Reshaping a minibinder against an XRE family regulator

A tryptophan on one of the target's helices is the most distinctive residue of this site. Its broad ring belongs to a patch of alanines and larger hydrophobic side chains, beside a loop whose backbone offers hydrogen bonds. The target is a DNA-binding XRE family transcriptional regulator from Nonomuraea soli, possibly just one domain of it.

Target sequence: MRTTTAPPARRPMVRLRTSQWDRIKRAHGYTTDEACAQKLQVARTTITRIKSGDVEPSQKFIAALLWHFQGARFEDLFEVVVSSNAAEPTR

Starting minibinder, 76 residues: SPEPSLRLQRRMFAMFVREARREGASLDEVNELISADPEAFWAGLEEAARIYEREGEEAARRAVRRLMRRLRRALQ

The predicted pose of the binder on its target:
């Protein structure tokens, strides 16, 4: 996975799979995003923005999620999107 | 193809987090291991992904554990 500051040669984007997020919450006994935010030590608005696609999940968010939810696999919760323009300079 | 390799690197990332937890690292320590030398971390995960393709999951898990332990020693 790339860091937020100096990723390697490509810039794939990571998006949260929202339906899988809702499923994994229930599997771990959480009914609200607020409860998950408290466990993950992030603001609830961060989760809201990640779910809407406004903010890409940070490396820290992904690590916290995988650390706390041992049954969750990365590929089940996130998708890696590589656009036809993934090599553009800003990304 | 780049997409399968990137997916394997993401699987190795998850494996790294899980193996570190299994060996007693806190989440804060996991974050420190990753951020202290990001190039070494990502290069190590890329190597683990190549090992996965050639030798399978068990070999890759050993490579991930070696990476984790190397990074922990570097923080000493």
């Amino acid at each position: 996975m790339r860091t937020t500051t100096a990723p390697p040669a490509r810039r794939p984007m990571v998006r949260l799979r929202t339906s899988q997020w809702d499923r994994i919450k229930r599997a771990h006994g959480y009914t609200t995003d607020e409860a998950c935010a408290q466990k993950l030590q992030v603001a609830r608005t961060t989760i809201t923005r990640i779910k809407s696609g406004d903010v890409e999940p940070s490396q820290k968010f992904i690590a916290a999620l995988l650390w706390h939810f041992q049954g969750a696999r990365f590929e089940d919760l996130f998708e890696v999107v590589v656009s036809s323009n993934a090599a553009e300079p800003t990304r | 193809s780049p997409e399968p390799s990137l997916r394997l690197q993401r699987r190795m990332f998850a494996m790294f987090v899980r193996e570190a937890r299994r060996e007693g690292a806190s989440l804060d320590e996991v974050n420190e291991l990753i951020s202290a030398d990001p190039e070494a971390f990502w290069a190590g995960l890329e190597e683990a992904a190549r090992i996965y393709e050639r030798e399978g999951e068990e070999a890759a898990r050993r490579a991930v554990r070696r990476l984790m332990r190397r990074l922990r020693r570097a923080l000493q």

All structures here are predicted, and every verdict on binding is computed from their interfaces rather than measured.

At the start, the binder's first helix lays F13, A14 and V17 along the target helix running from Q59 to W67. Binder R10 meets target F74 and V80, binder R11 forms a salt bridge with target E75, and binder R18 and R21 hydrogen bond to the target's backbone. The second helix contributes L27 and I34. Each step makes one or more swaps in the parent sequence, meaning the best binder so far, and is judged against it.

Problem: What happens with L to A at position 27, in the second helix?

Solution: Computed binding goes down sharply. The leucine rests against target A63, A64 and W67, and with alanine the binder cannot be placed reliably. A lone methyl group is probably too short to cover that hydrophobic patch.

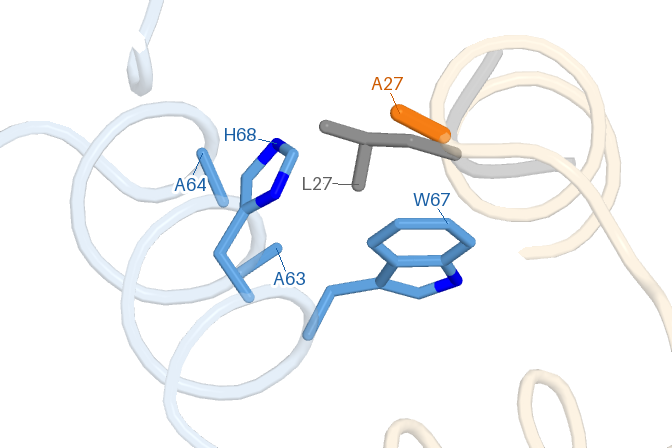
L to A at position 27, laid onto the parent's pose, with the old side chain gray, the new one orange and target A63, A64, W67 and H68 blue. The close-ups each come from a single predicted structure, whose polar contacts are dashed; the text counts only contacts that most of the models share.

Problem: How about F to W at position 13, in the first helix, with S to A at position 26, in a loop?

Solution: The modelled interaction gets much weaker. Binder F13 nestles among target Q59, I62, A63 and L66, while S26 only grazes target W67. The variant has no dependable placement. The larger ring may not fit, though neither swap is tested alone.

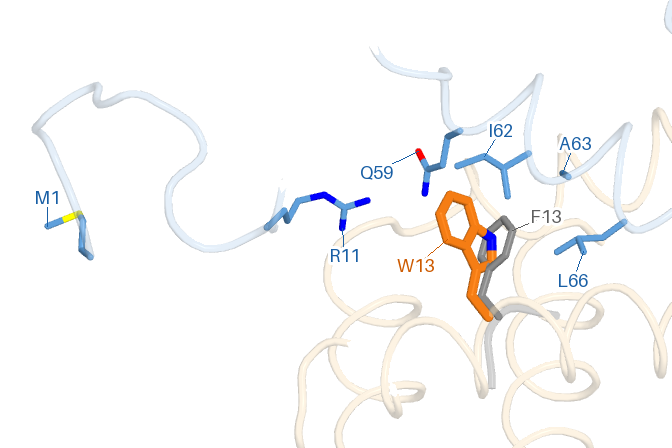
F to W at position 13, beside target Q59, I62, A63 and L66.

Problem: What comes of E to D at position 3, R to K at position 10 and I to K at position 34?

Solution: Predicted binding is greatly reduced. In the parent, E3 skims target V82, R10 lies against target F74 and V80, and I34 meets target Q59. The variant's position is too uncertain for contacts to explain the loss.

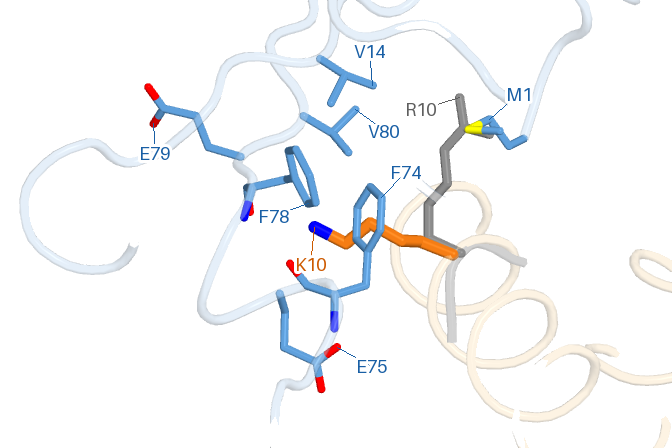
R to K at position 10, overlaid on the parent's pose near target F74, E75 and V80.

Problem: What does R to Y at position 21, in the first helix, do?

Solution: It is predicted to diminish binding. The arginine lies along target W67 and Q70 and hydrogen bonds to the backbone of W67. Tyrosine leaves the docking uncertain, perhaps because its long, rigid side chain fits this spot poorly.

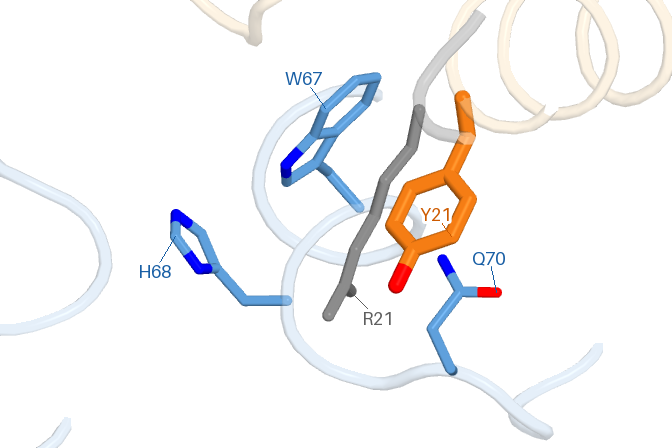
R to Y at position 21, with target W67, H68 and Q70.

Problem: What follows from R to L at position 10, in the first helix?

Solution: The modelled interaction gets much stronger. Leucine keeps the contact with target F74 and gives up the one with V80, while binder W42, in the third helix, gains a hydrogen bond to target Q59. A compact hydrophobic side chain plausibly suits the phenyl ring better than a charged one does. This variant becomes the parent sequence.

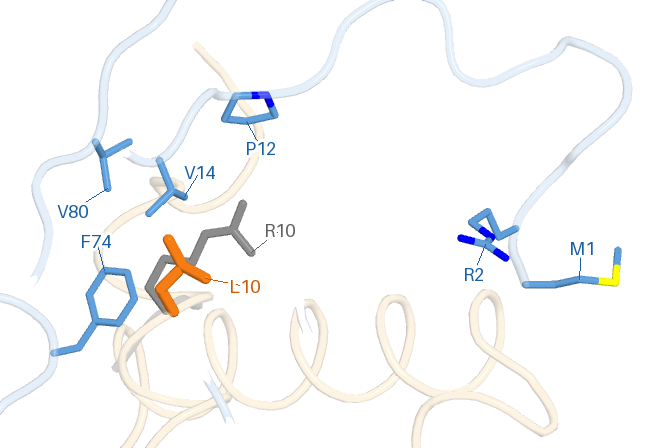
R to L at position 10, near target P12, V14, F74 and V80.

Problem: How does the new parent respond to A to W at position 14 with R to Y at position 21?

Solution: Computed binding goes down steeply. Alanine touches only target L66, whereas tryptophan also reaches R73 and F74 and bonds to the backbone of A72. However, binder Y21 lacks the arginine's bond to target W67, and binder R18 loses its bonds to the backbone of target L66 and F69, along with its contact with Q70. The added contacts seem not to repay those losses.

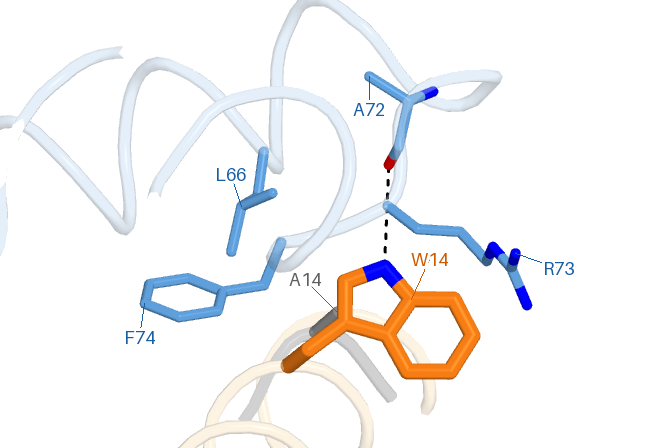
A to W at position 14, with target L66, A72, R73 and F74.

Problem: What if A to W at position 14 comes with R to D at position 7 and N to E at position 31?

Solution: This is expected to be a far weaker binder. The parent's R7 brushes target E75 and V80, its A14 meets target L66, and its N31 meets target K60. No trustworthy arrangement emerges for the variant. Tryptophan, shared with the previous step, is a suspect, but the new acidic residues may contribute.

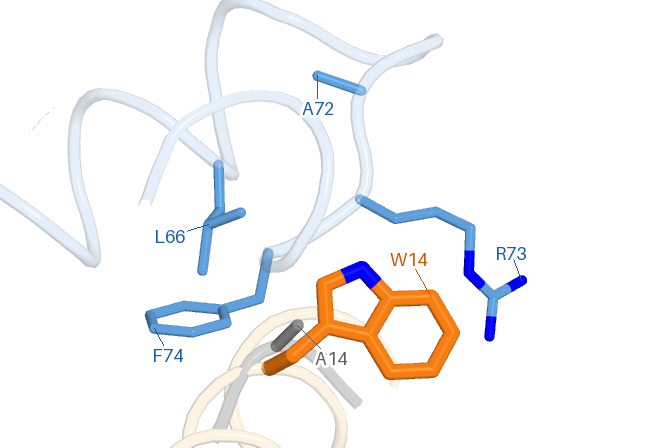
A to W at position 14, shown among target L66, A72, R73 and F74.

Problem: What is the effect of D to E at position 28, in the second helix, and F to Y at position 41, in the third?

Solution: Predicted binding is reduced by a wide margin. Position 28 loses a faint contact with target Q41, and either ring at binder position 41 just skims target Q59. Elsewhere, binder F13, A14 and V17 all lose target L66, which suggests that these mild peripheral swaps shift how the first helix sits.

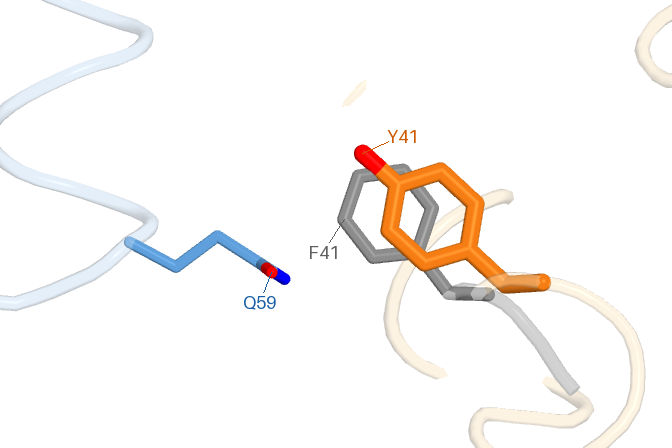
F to Y at position 41, beside target Q59.

Problem: Where do R to H at position 21 and I to A at position 34 lead?

Solution: The pair is predicted to boost binding greatly. Histidine stays against target W67 and Q70 without the arginine's backbone bond, and alanine retains only a trace of the isoleucine's contact with target Q59. Binder L27 picks up target A63 relative to the parent, while binder F13 loses target L66. A compact ring may suit the tryptophan, but the credit cannot be divided. Both swaps enter the parent sequence.

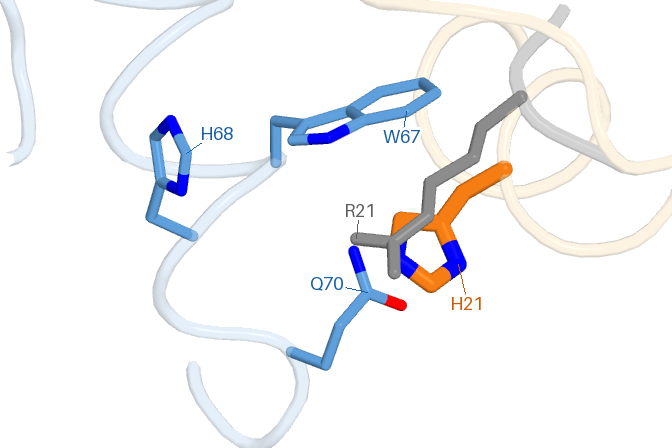
R to H at position 21, next to target W67, H68 and Q70.

Problem: What about H to L at position 21 with W to Y at position 42?

Solution: The modelled interaction gets far weaker. In the parent, H21 sits against target W67 and Q70, while W42 touches target R2 and hydrogen bonds to target Q59. Replacing both rings leaves the binder's placement unresolved, and either swap could be responsible.

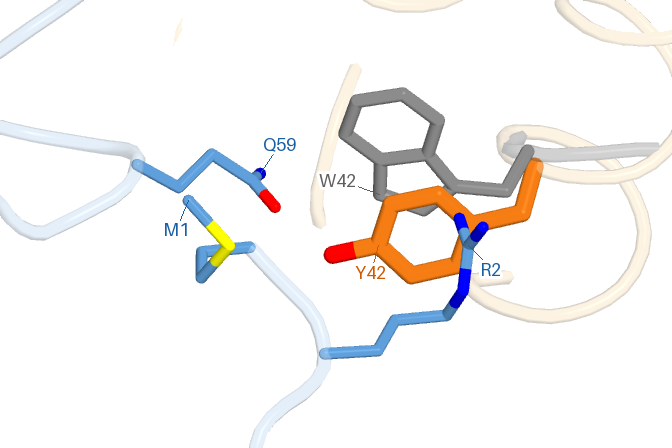
W to Y at position 42, overlaid on the parent's pose near target M1, R2 and Q59.

Problem: How do R to E at position 7, R to K at position 18 and E to P at position 39 fare?

Solution: Predicted binding is improved. Binder E7 still touches target V80, without the arginine's backbone bond. Binder K18 bonds to the backbone of target L66, Q70 and A72, though no longer F69, and its charged amine is a natural partner for carbonyl oxygens. Position 39 has no lasting target contact before or after. Binder R11 gains target F74, and binder L6 loses target V80. These contacts do not clearly explain the gain, and all three swaps are carried forward.

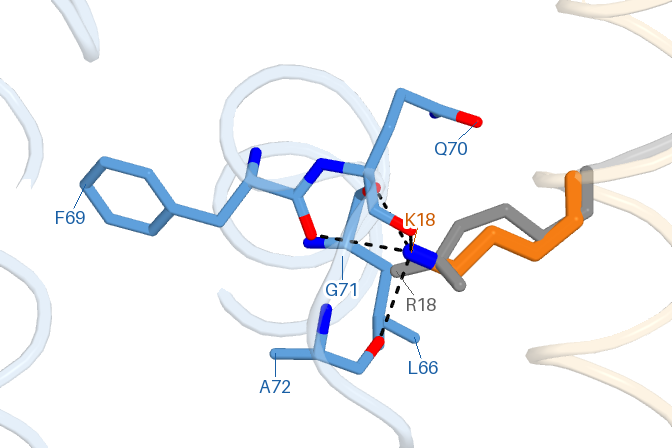
R to K at position 18, with target L66, F69, Q70 and A72.

Problem: What results from K to I at position 18 and L to Q at position 27?

Solution: Computed binding goes down a long way, and the complex has no reliable geometry. Isoleucine's side chain cannot replace the lysine's hydrogen bonds to the target backbone, and glutamine brings a polar amide to the hydrophobic patch at target A63, A64 and W67. Both plausibly hurt.

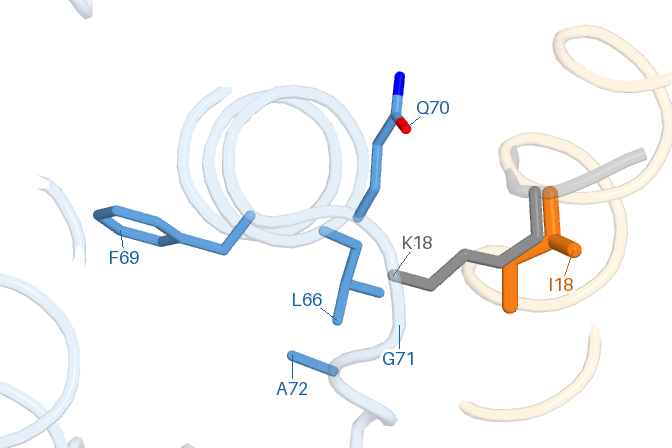
K to I at position 18, beside target L66, F69, Q70 and A72.

Problem: How does the first helix take A to F at position 14, K to V at position 18 and A to W at position 20?

Solution: The variant is expected to be a much weaker binder. Large rings replace alanines that touch target L66 and graze target W67, and valine removes the amine that bonds to the target's backbone. Crowding and lost bonds are reasonable guesses, as the new contacts cannot be established.

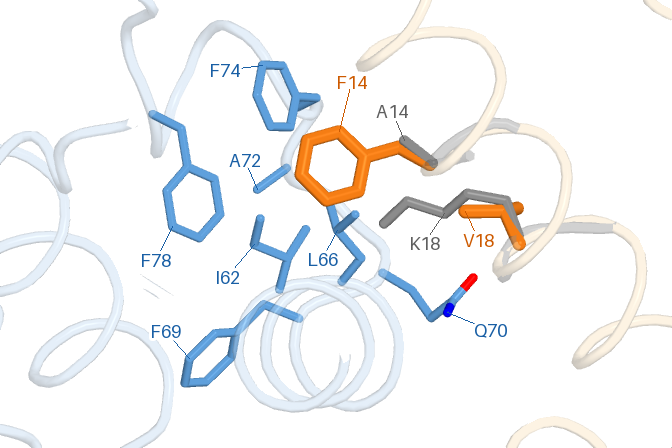
K to V at position 18 and A to F at position 14, overlaid on the parent's pose near target L66, Q70, A72 and F74.

Problem: What does E to D at position 7 do?

Solution: Predicted binding is essentially unchanged. The shorter acid still reaches target V80, and binder L6 regains contact with that valine. Either length appears acceptable, and the parent sequence keeps E7.

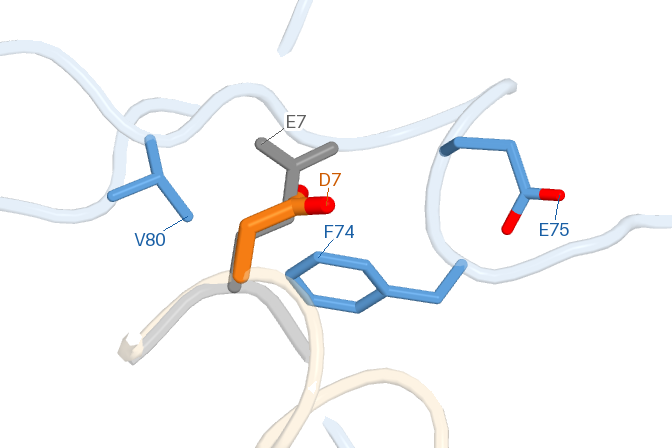
E to D at position 7, near target F74, E75 and V80.

Problem: What happens with H to V at position 21 and V to F at position 30?

Solution: The modelled interaction gets much weaker. Binder V21 keeps contact with target W67 and Q70, and F30, in the second helix, reaches target A63 as well as W67. Yet binder R11 loses target F74, binder A14 loses target L66, and binder K18 loses its bond to that leucine's backbone. Repacking around the tryptophan may displace the first helix.

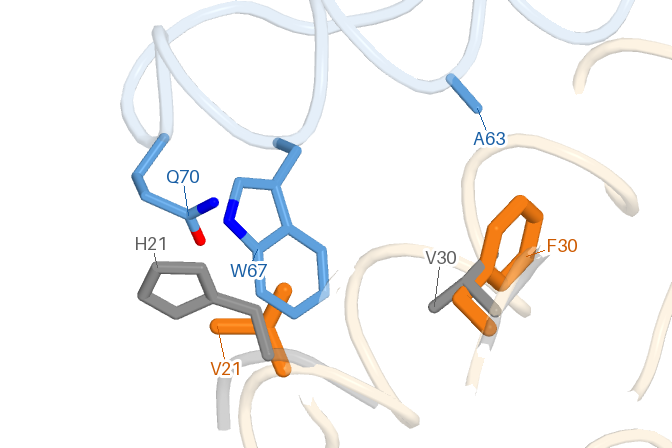
H to V at position 21 and V to F at position 30, with target A63, W67 and Q70.

Problem: What comes of F to R at position 13 with K to F at position 18?

Solution: Together they are predicted to diminish binding severely. Binder R13 hydrogen bonds to target Q59 but abandons I62 and A63. Binder F18 touches target Q70 and makes none of the lysine's backbone bonds. Among other shifts, binder W42 loses its bond to target Q59. The likely trouble is a charge facing hydrophobic surface and a hydrophobic ring facing polar backbone.

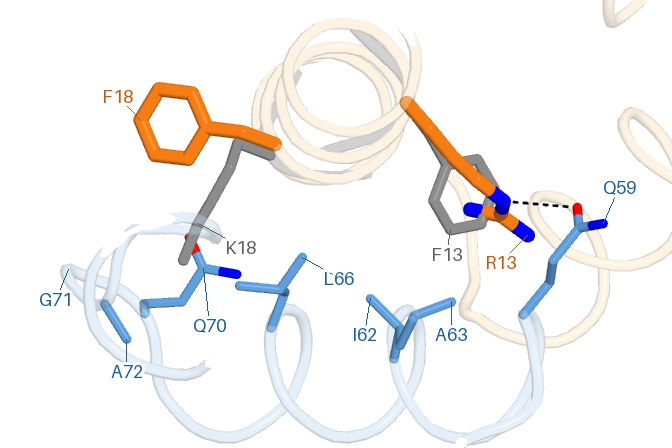
K to F at position 18 and F to R at position 13, with target Q59, I62, A63, L66 and Q70.

Problem: How about L to I at position 6, L to G at position 27 and A to K at position 34?

Solution: Computed binding goes down heavily. Position 6 keeps its contact with target P12. Glycine gives up target A63 and A64 and hardly reaches W67, while binder K34 gains a hydrogen bond to target Q59 and binder W42 loses its own. Given the earlier alanine result, the missing L27 side chain is a likely contributor.

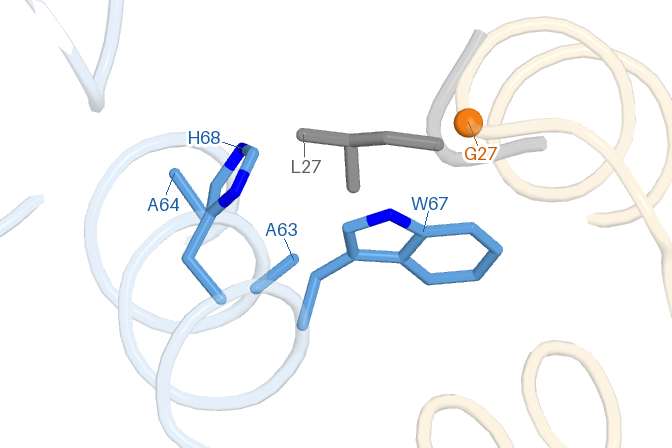
L to G at position 27, beside target A63, A64, W67 and H68.

Problem: What follows from A to I at position 14 with H to R at position 21?

Solution: Predicted binding is greatly reduced. The parent's A14 meets target L66 and its H21 meets target W67 and Q70, but the variant's contacts are uncertain. Isoleucine may crowd the interface, and restoring arginine may undo part of an earlier gain.

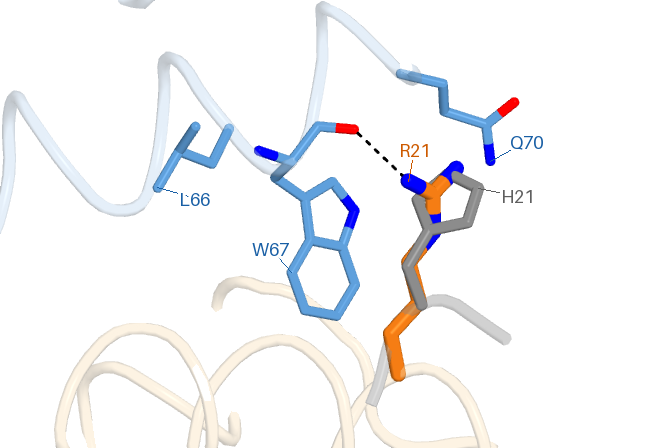
H to R at position 21, near target L66, W67 and Q70.

The best design overall comes from the eleventh step and is expected to be a much stronger binder than the start. Its new residues are E7, L10, K18, H21, A34 and P39.

Final sequence: SPEPSLELQLRMFAMFVKEAHREGASLDEVNELASADPPAFWAGLEEAARIYEREGEEAARRAVRRLMRRLRRALQ

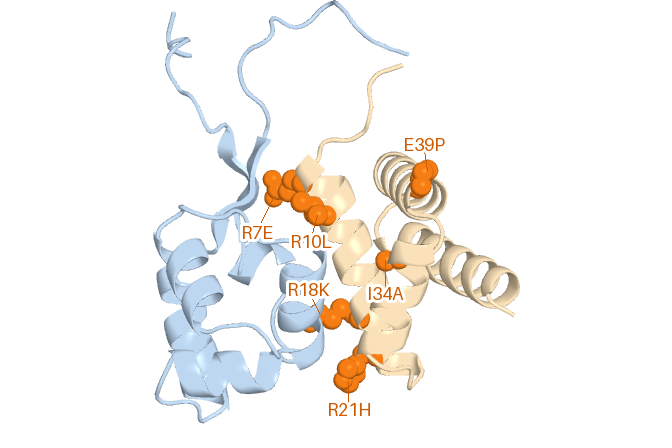
The whole final complex, with the target pale blue, the binder pale orange and the side chains that differ from the start as orange spheres.

The predictions favor a binder that covers the target helix with closely fitted hydrophobic side chains: F13 against target Q59, I62 and A63, a small A14 against target L66, and V17, L27 and V30 around target W67. They also favor leucine over arginine at position 10, facing target F74. The two leucines, L10 and L27, have the clearest support, since each is tested by a single swap.

Around that core, the favored binder offers a positively charged donor at position 18 to the backbone of target L66, Q70 and A72, and histidine at position 21 to target W67. Its R11 pairs with target E75, and its W42 hydrogen bonds to target Q59. Position 7 accepts either acid.

The predictions argue against shrinking L27 or placing tyrosine at position 21. From combined swaps, they also caution against enlarging A14, replacing F13 with tryptophan or arginine, making position 27 polar, or making position 18 hydrophobic. Extra local contacts appear to be a poor trade when they loosen the first helix's fit along the target.